Designing a minibinder against a Treponema protein

The surface covered by the binder has two parts: one face of the target's C-terminal helical stretch, where hydrophobic side chains lie among charged ones, and a neighbouring patch where an aromatic loop runs into another helix. The target is a putative transcriptional regulator from Treponema, and the binder is a three-helix protein of 69 residues.

Target sequence: MTGEEVRQTLAKNIKKLRAQKGFSQAQLAEEADISLPFMSSIEQSSKWPYPDTLAQIATALEVDVSDLFSTGENDAKHHQQTIEIIKALVENQKKALDDFGEKYLK

Starting binder sequence: SPRRRRELRLIREALRLVRLIARAMREQGFPEEVVAEAVTIARNYVILGGAEAYADILRFYRRVERAAQ

Predicted starting complex, target first:
Amino acid sequence: MTGEEVRQTLAKNIKKLRAQKGFSQAQLAEEADISLPFMSSIEQSSKWPYPDTLAQIATALEVDVSDLFSTGENDAKHHQQTIEIIKALVENQKKALDDFGEKYLK
Amino acid sequence: SPRRRRELRLIREALRLVRLIARAMREQGFPEEVVAEAVTIARNYVILGGAEAYADILRFYRRVERAAQ
Repeated sequence: MTGEEVRQTLAKNIKKLRAQKGFSQAQLAEEADISLPFMSSIEQSSKWPYPDTLAQIATALEVDVSDLFSTGENDAKHHQQTIEIIKALVENQKKALDDFGEKYLK
Repeated sequence: SPRRRRELRLIREALRLVRLIARAMREQGFPEEVVAEAVTIARNYVILGGAEAYADILRFYRRVERAAQ
């Protein structure tokens, strides 16, 4: 699973969940306490939000962070795809921590 | 459940360790920008990884402490 595929899944789910809440993109940005340009970039798959921003969006939409990466239907295949997306995100943060240690610590 | 309670305790302890990492790095004279970077990375790791991040956060904290020697 590529970073582009993860960004596309996030963008698709945010659009869907936002529409279900009846939020415009601007209303979601306000509820999540982020700028409208940044929200637009996330929905266009052109920027990747930090986990704190993911939590703010999930809270504004009244869902769990994992729901932002759901691939739609509640079946084993979609559950497994969500698990793989979360694993990829976790591995990215683990690598960032290791890289930080290599750069600044002995 | 008992499993969930243990997981929440580990998450809470990992977040406490992130604060200790920041304190230790400041005491070692790291610029605040660098401390903020470490905190952001480590906190995000705990948020995404949950209880499973604890061991790596503890290892990273010990690494920060060794860097002071």

All structures and outcomes here come from computed predictions of the interface, and none has been checked by experiment.

At the start, the binder's second helix reaches from target Phe100 to Pro51, while its third lies along target Lys94, Leu97 and Leu105. Each step makes its edits on the best design so far.

Problem: What happens on changing binder asparagine 44 to tyrosine, in the second helix?

Solution: The modelled interaction gets stronger, and the edit is kept. Asn44 touches target Pro51 and Gln93. Tyrosine retains both, rests against Trp48 and Tyr50, and hydrogen-bonds to Trp48 and the Pro49 backbone. Its hydroxyl-tipped ring apparently reaches a loop that the short amide cannot.

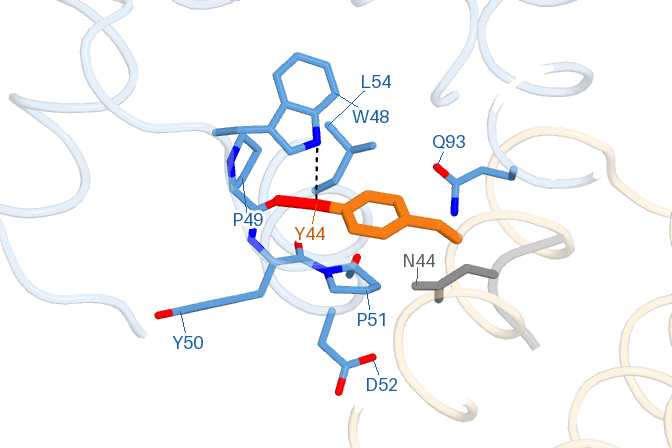
Asparagine 44 to tyrosine, with the old side chain gray, the new one orange and target residues, including Trp48, Tyr50 and Pro51, blue. Each close-up shows one of several predicted models, with close polar atoms joined by dashes; the text goes by what most predictions agree on, which may be fewer bonds.

Problem: How does the binder respond to phenylalanine 30 to proline, in a loop, with isoleucine 41 to valine, in the second helix?

Solution: The pair is predicted to be severely damaging. Phe30 normally meets target Leu105, and Ile41 meets target Ala96, Leu97 and Phe100. The variant cannot be placed reliably, so lost hydrophobic cover is only a possible cause.

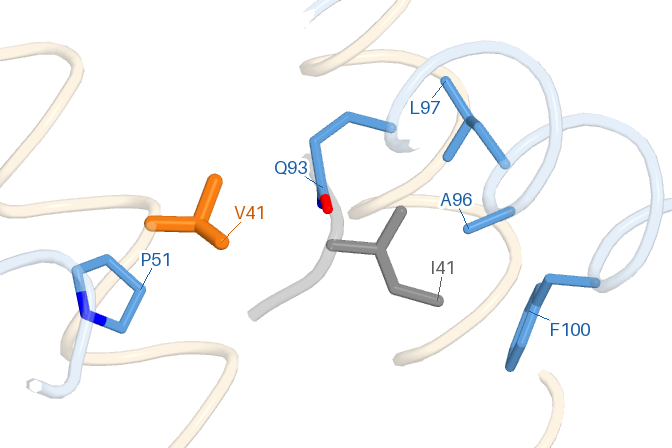
Isoleucine 41 to valine, overlaid on the earlier design's pose, near target Ala96, Leu97 and Phe100.

Problem: What follows from tyrosine 45 to leucine, in the second helix, with alanine 67 to histidine, in the third?

Solution: This step is predicted to boost binding, and both edits carry forward. Leu45 keeps tyrosine's contacts with target Val90, Gln93 and Lys94 but gives up Leu97. Where alanine only grazes target Leu105, histidine lies against it and Lys106. The longer reach may help, though neither edit is isolated.

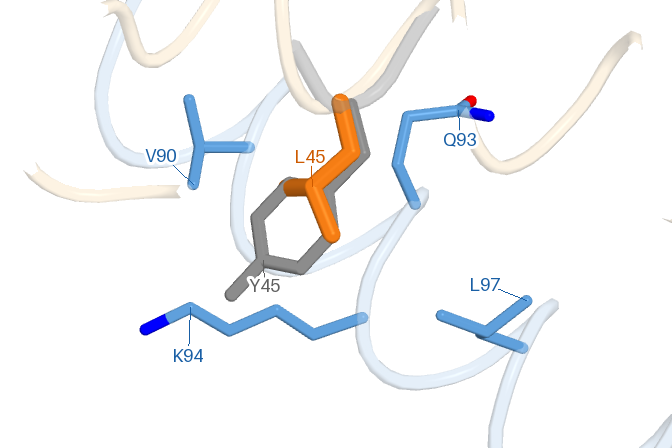
Tyrosine 45 to leucine beside target Val90, Gln93, Lys94 and Leu97.

Problem: What is the effect of isoleucine 41 to phenylalanine with tyrosine 44 to serine?

Solution: The modelled interaction gets weaker. Phe41 trades target Gln93 and Leu97 for Phe100. Binder Ser44 keeps only target Gln93, probably being too short for tyrosine's hydrogen bonds to the loop.

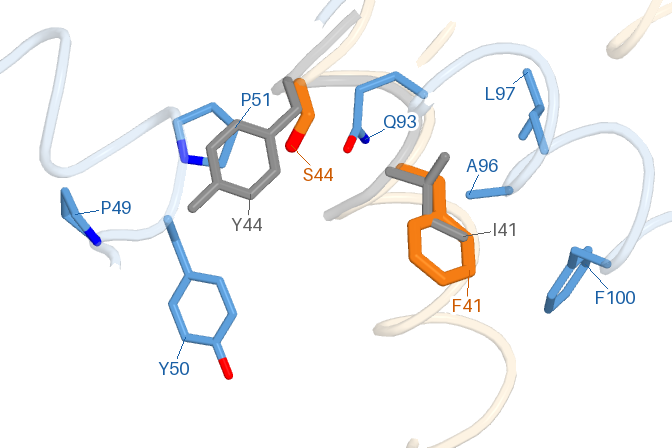
Isoleucine 41 to phenylalanine and tyrosine 44 to serine, with target Pro51, Gln93 and Phe100.

Problem: How do glutamate 37 to tryptophan and leucine 48 to methionine, toward opposite ends of the second helix, fare?

Solution: Together they are predicted to diminish binding. Trp37 adds target Tyr104 to its contact with Phe100, and Met48 adds target Trp48 to Leu89. These gains leave the result unexplained.

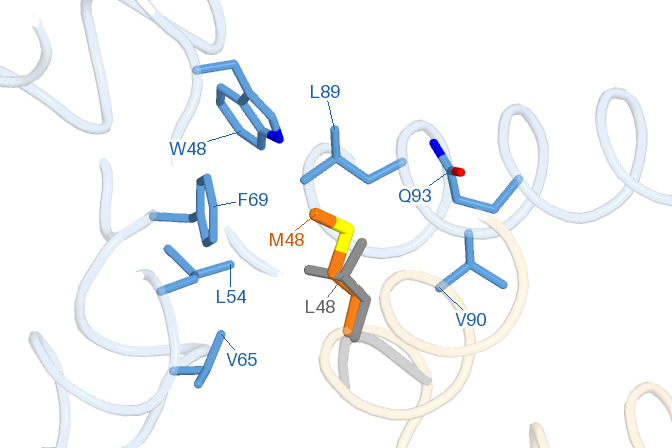
Leucine 48 to methionine among target Trp48, Phe69 and Leu89.

Problem: What about arginine 43 to histidine, in the second helix, with phenylalanine 60 to valine, in the third?

Solution: The combination is predicted to be deleterious. A salt bridge from binder Arg43 to target Asp52 becomes a hydrogen bond. Phe60 spans target Leu97, Phe100 and Leu105, whereas valine reaches only Leu97. Either loss could matter.

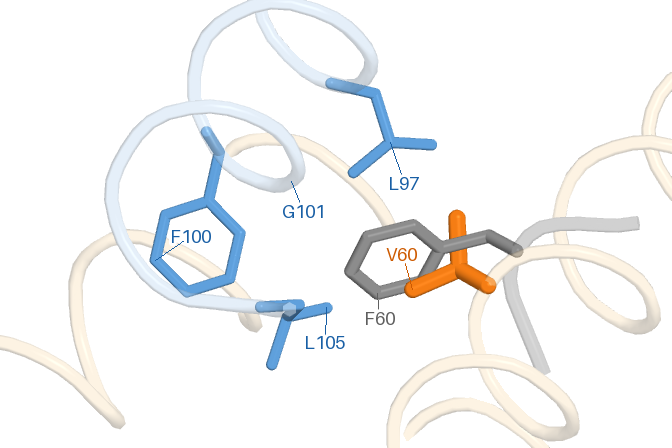
Phenylalanine 60 to valine opposite target Leu97, Phe100 and Leu105.

Problem: What comes of tyrosine 44 to asparagine with leucine 45 to tyrosine?

Solution: Restoring these starting residues weakens the modelled interaction. Tyr45 regains target Leu97, but Asn44 lets go of target Trp48, Pro49 and Tyr50, consistent with the first step's evidence that this loop is worth reaching.

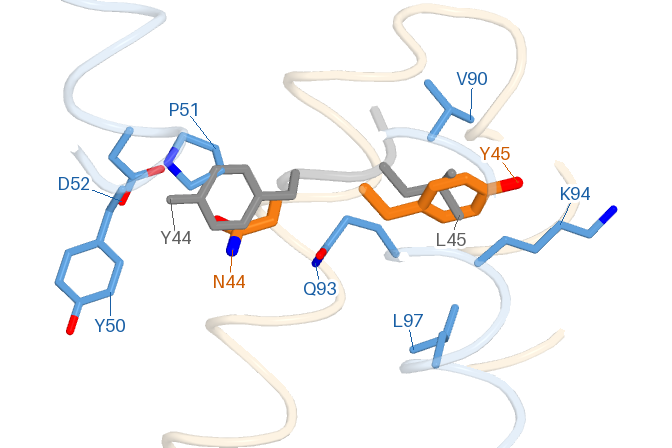
Tyrosine 44 to asparagine and leucine 45 to tyrosine, near target Pro51, Gln93 and Leu97.

Problem: Does histidine 67 to arginine change anything?

Solution: The edit is predicted to be neutral, so histidine stays. Arginine keeps target Leu105 and loses Lys106. Gains elsewhere may compensate, including a backbone hydrogen bond from binder Ile41 to target Gln93.

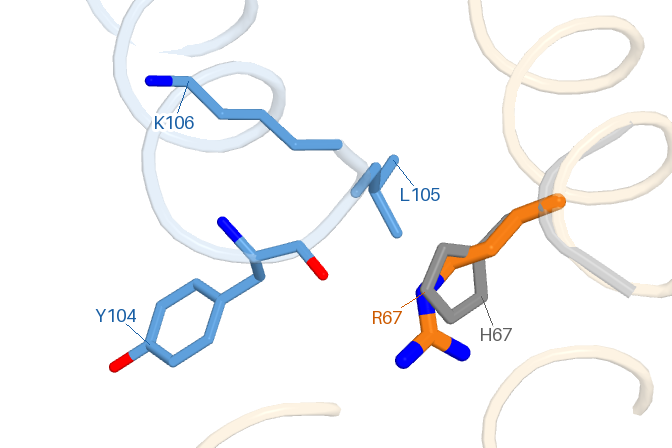
Histidine 67 to arginine beside target Tyr104, Leu105 and Lys106.

Problem: How does methionine 25 to arginine, in the first helix, combine with phenylalanine 60 to tryptophan?

Solution: The modelled interaction gets far weaker, leaving no trustworthy arrangement to inspect. Both original residues touch target Phe100. Added charge or a larger ring might fit this hydrophobic patch poorly.

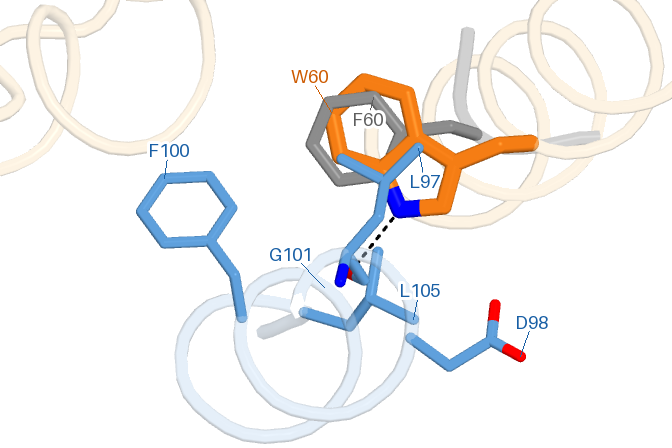
Phenylalanine 60 to tryptophan, with target Leu97, Phe100 and Leu105.

Problem: What results from glutamate 37 to tyrosine with aspartate 56 to lysine, the latter in the third helix?

Solution: This step is predicted to be damaging. Position 37 still touches target Phe100. Asp56 forms a salt bridge with target Lys94, while lysine pairs with target Asp98 instead. It also remains against Lys94, where like charges may be costly.

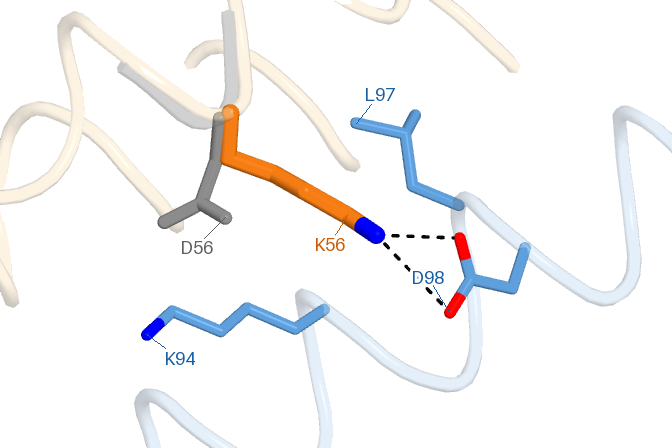
Aspartate 56 to lysine near target Lys94, Leu97 and Asp98.

Problem: What does phenylalanine 60 to asparagine do?

Solution: This single edit is predicted to diminish binding sharply, and no dependable complex emerges. A small polar amide presumably cannot replace the ring that covers target Leu97, Phe100 and Leu105.

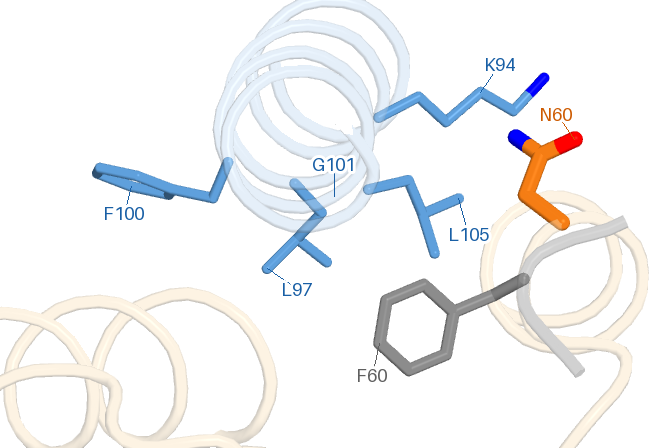
Phenylalanine 60 to asparagine, with target Leu97, Phe100 and Leu105.

Problem: How does the design fare with leucine 45 to lysine and aspartate 56 to lysine?

Solution: The pair is predicted to be highly deleterious, and the binder's position becomes uncertain. Both original residues touch target Lys94, so a plausible cause is replacing hydrophobic contact and a salt bridge with positive charges around it.

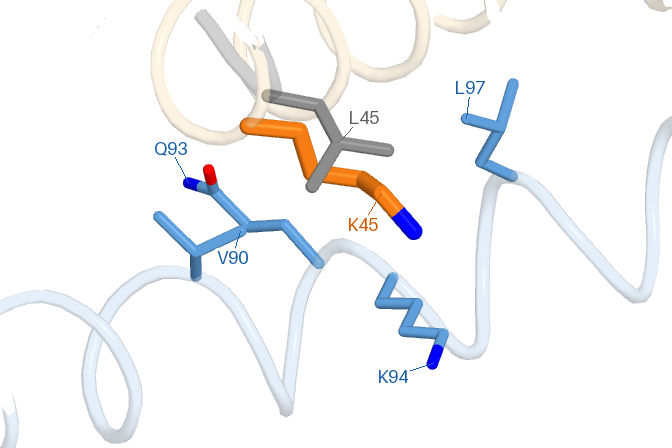
Leucine 45 to lysine, with target Val90, Gln93 and Lys94.

Problem: What happens with isoleucine 41 to serine and isoleucine 47 to tryptophan, both in the second helix?

Solution: The modelled interaction gets much weaker, with no reliable placement. Ile41 ordinarily lies against target Gln93, Ala96 and Leu97, and Ile47 against target Pro51 and Val65. Serine may leave the first site underfilled, and tryptophan may crowd the second.

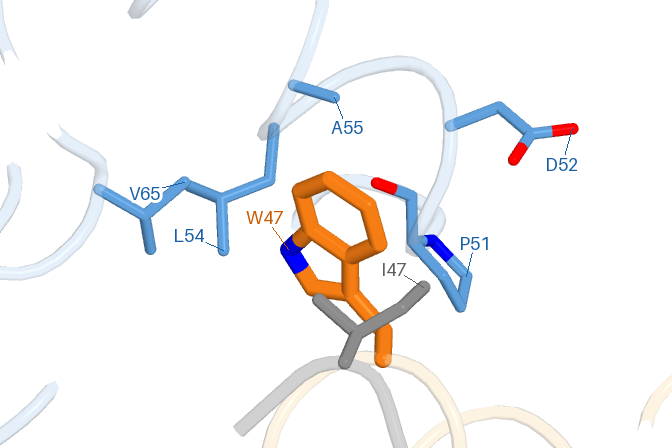
Isoleucine 47 to tryptophan, with target Pro51, Leu54, Ala55 and Val65.

Problem: In the same helix, what follows from alanine 42 to leucine with isoleucine 47 to valine?

Solution: The pair is predicted to be advantageous and joins the best design so far. Ala42 has no consistent partner, but leucine reaches target Leu97. Binder Val47 adds target Leu54 and Ala55 to Pro51 and Val65, perhaps because a smaller side chain settles closer. Each edit's share is unknown.

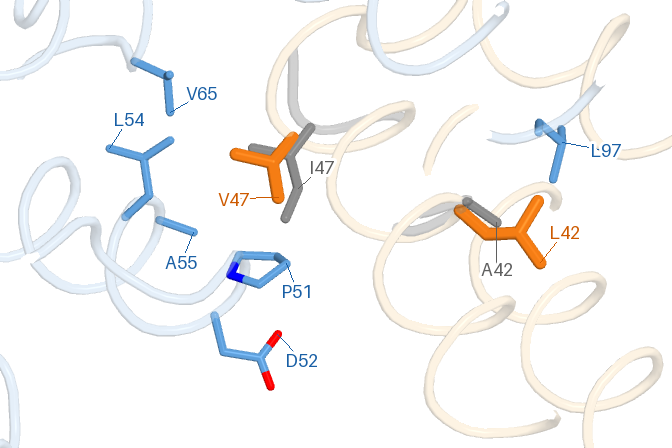
Alanine 42 to leucine and isoleucine 47 to valine, with target Leu54, Ala55, Val65 and Leu97.

Problem: What is the effect of glutamate 37 to arginine with arginine 63 to methionine, the latter in the third helix?

Solution: The edits are predicted to be tolerated, without a clear gain, and are not kept. Arg37 retains target Phe100 and hydrogen-bonds to Tyr104, but approaches the target's positive Lys103. Met63 still touches target Gly101, losing the hydrogen bond to its backbone and contact with Leu105. Gains and losses may cancel.

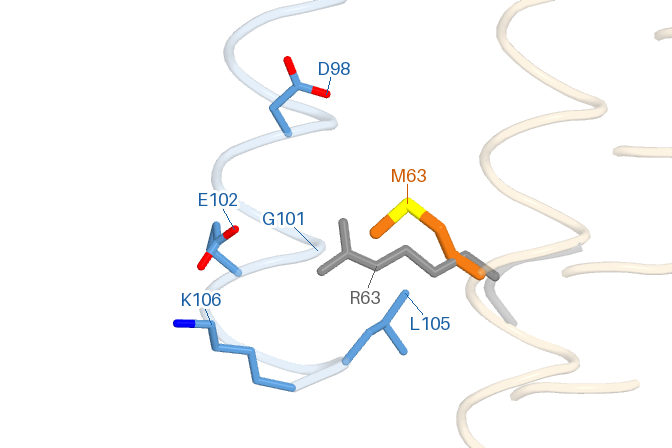
Arginine 63 to methionine near target Gly101, Glu102 and Leu105.

Problem: How do tyrosine 44 to histidine and leucine 45 to phenylalanine fare?

Solution: They are predicted to diminish binding greatly. His44 keeps both loop hydrogen bonds, though it no longer nestles against target Trp48. Phe45 adds target Val90, Lys94 and Leu97 to Gln93. The contacts do not account for so large a drop.

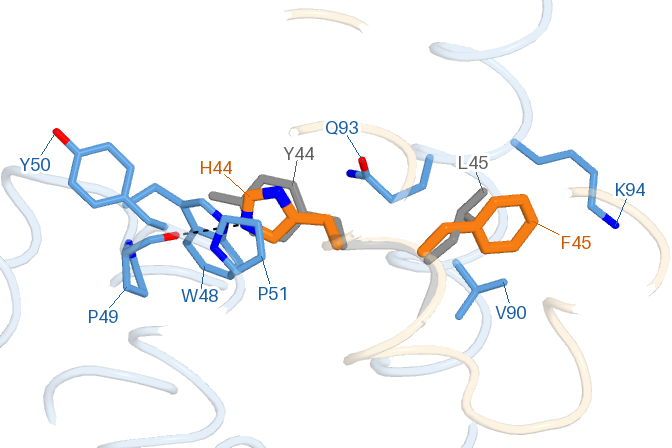
Tyrosine 44 to histidine and leucine 45 to phenylalanine, with target Trp48, Pro49, Val90 and Gln93.

Problem: What comes of tyrosine 44 to asparagine with valine 47 to isoleucine?

Solution: The modelled interaction gets weaker. Asn44 hydrogen-bonds to target Gln93 but leaves the loop, and Ile47 keeps only target Pro51. Both changes appear to loosen the fit around that proline.

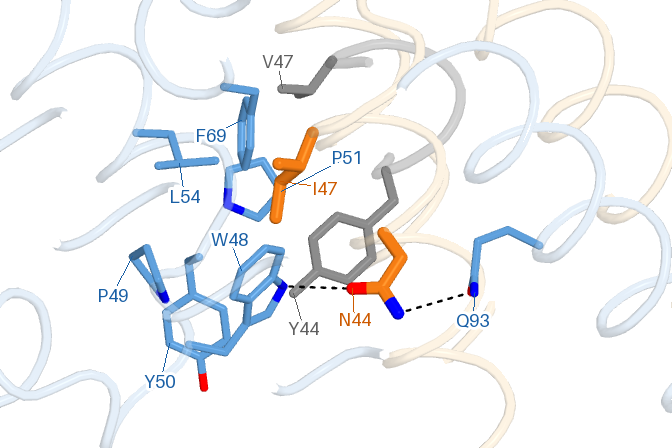
Tyrosine 44 to asparagine and valine 47 to isoleucine, near target Trp48, Pro51 and Gln93.

Problem: What does alanine 38 to valine do in the second helix?

Solution: It is predicted to be neutral, and alanine stays. Either side chain touches target Phe100, so the extra bulk finds no new partner, while contacts elsewhere are both gained and lost.

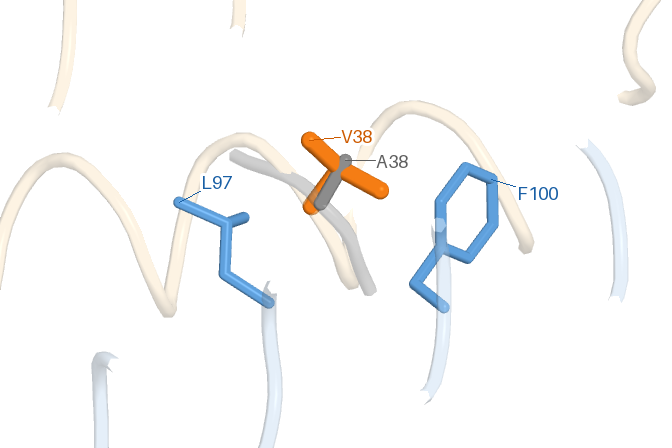
Alanine 38 to valine beside target Leu97 and Phe100.

Problem: What results from glutamate 37 to phenylalanine with histidine 67 to glutamate?

Solution: This step is predicted to be deleterious. Phe37 simply keeps the contact with target Phe100. Glu67 retains target Leu105 but loses Lys106 and histidine's hydrogen bond to the Tyr104 backbone, which may contribute to the decline.

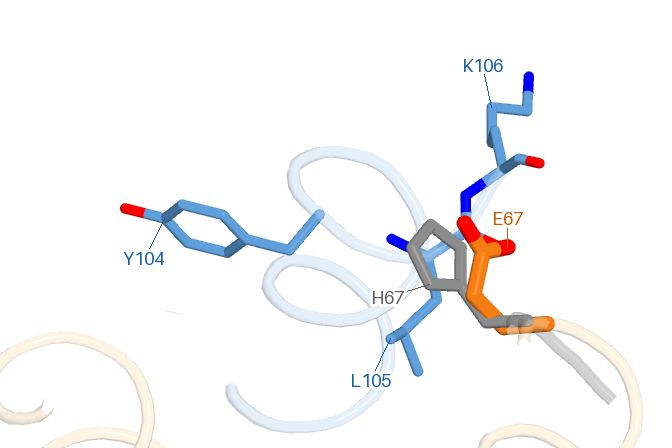
Histidine 67 to glutamate beside target Tyr104, Leu105 and Lys106.

The best design overall carries Leu42, Tyr44, Leu45, Val47 and His67, and its modelled interaction is far stronger than that of the starting binder.

Final binder sequence: SPRRRRELRLIREALRLVRLIARAMREQGFPEEVVAEAVTILRYLVVLGGAEAYADILRFYRRVERHAQ

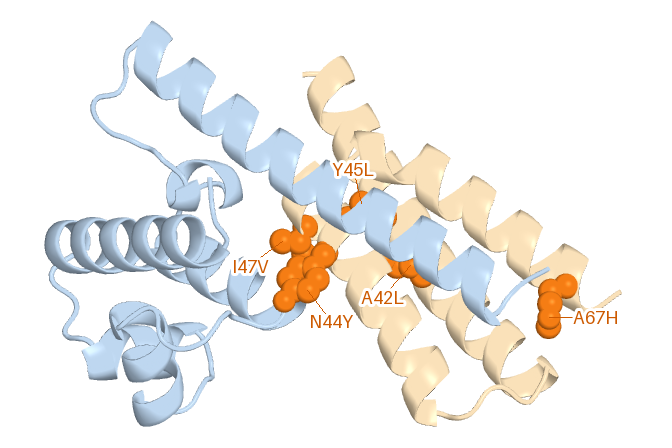
The final complex, with the target pale blue, the binder pale orange and side chains that differ from the start as orange spheres.

The predictions favor an aromatic anchor on each part of the surface, and single edits support both. Binder Tyr44 supplies a ring and hydrogen bonds to the target's Trp48 loop, while binder Phe60 covers target Leu97, Phe100 and Leu105.

Evidence from paired edits favors aliphatic side chains nearby: binder Ile41 and Leu42 against target Leu97, Leu45 against target Gln93, and a compact Val47 among target Pro51, Leu54, Ala55 and Val65. The favored design also keeps salt bridges from Arg43 to target Asp52 and from Asp56 to target Lys94. At binder position 67, histidine and arginine are predicted to serve about equally.

The predictions argue against small polar residues at either anchor. More tentatively, since these edits come in pairs, they also disfavor other rings at the anchors, lysines beside target Lys94, and aromatic side chains at binder positions 37, 41, 45 and 47, even where these add contacts.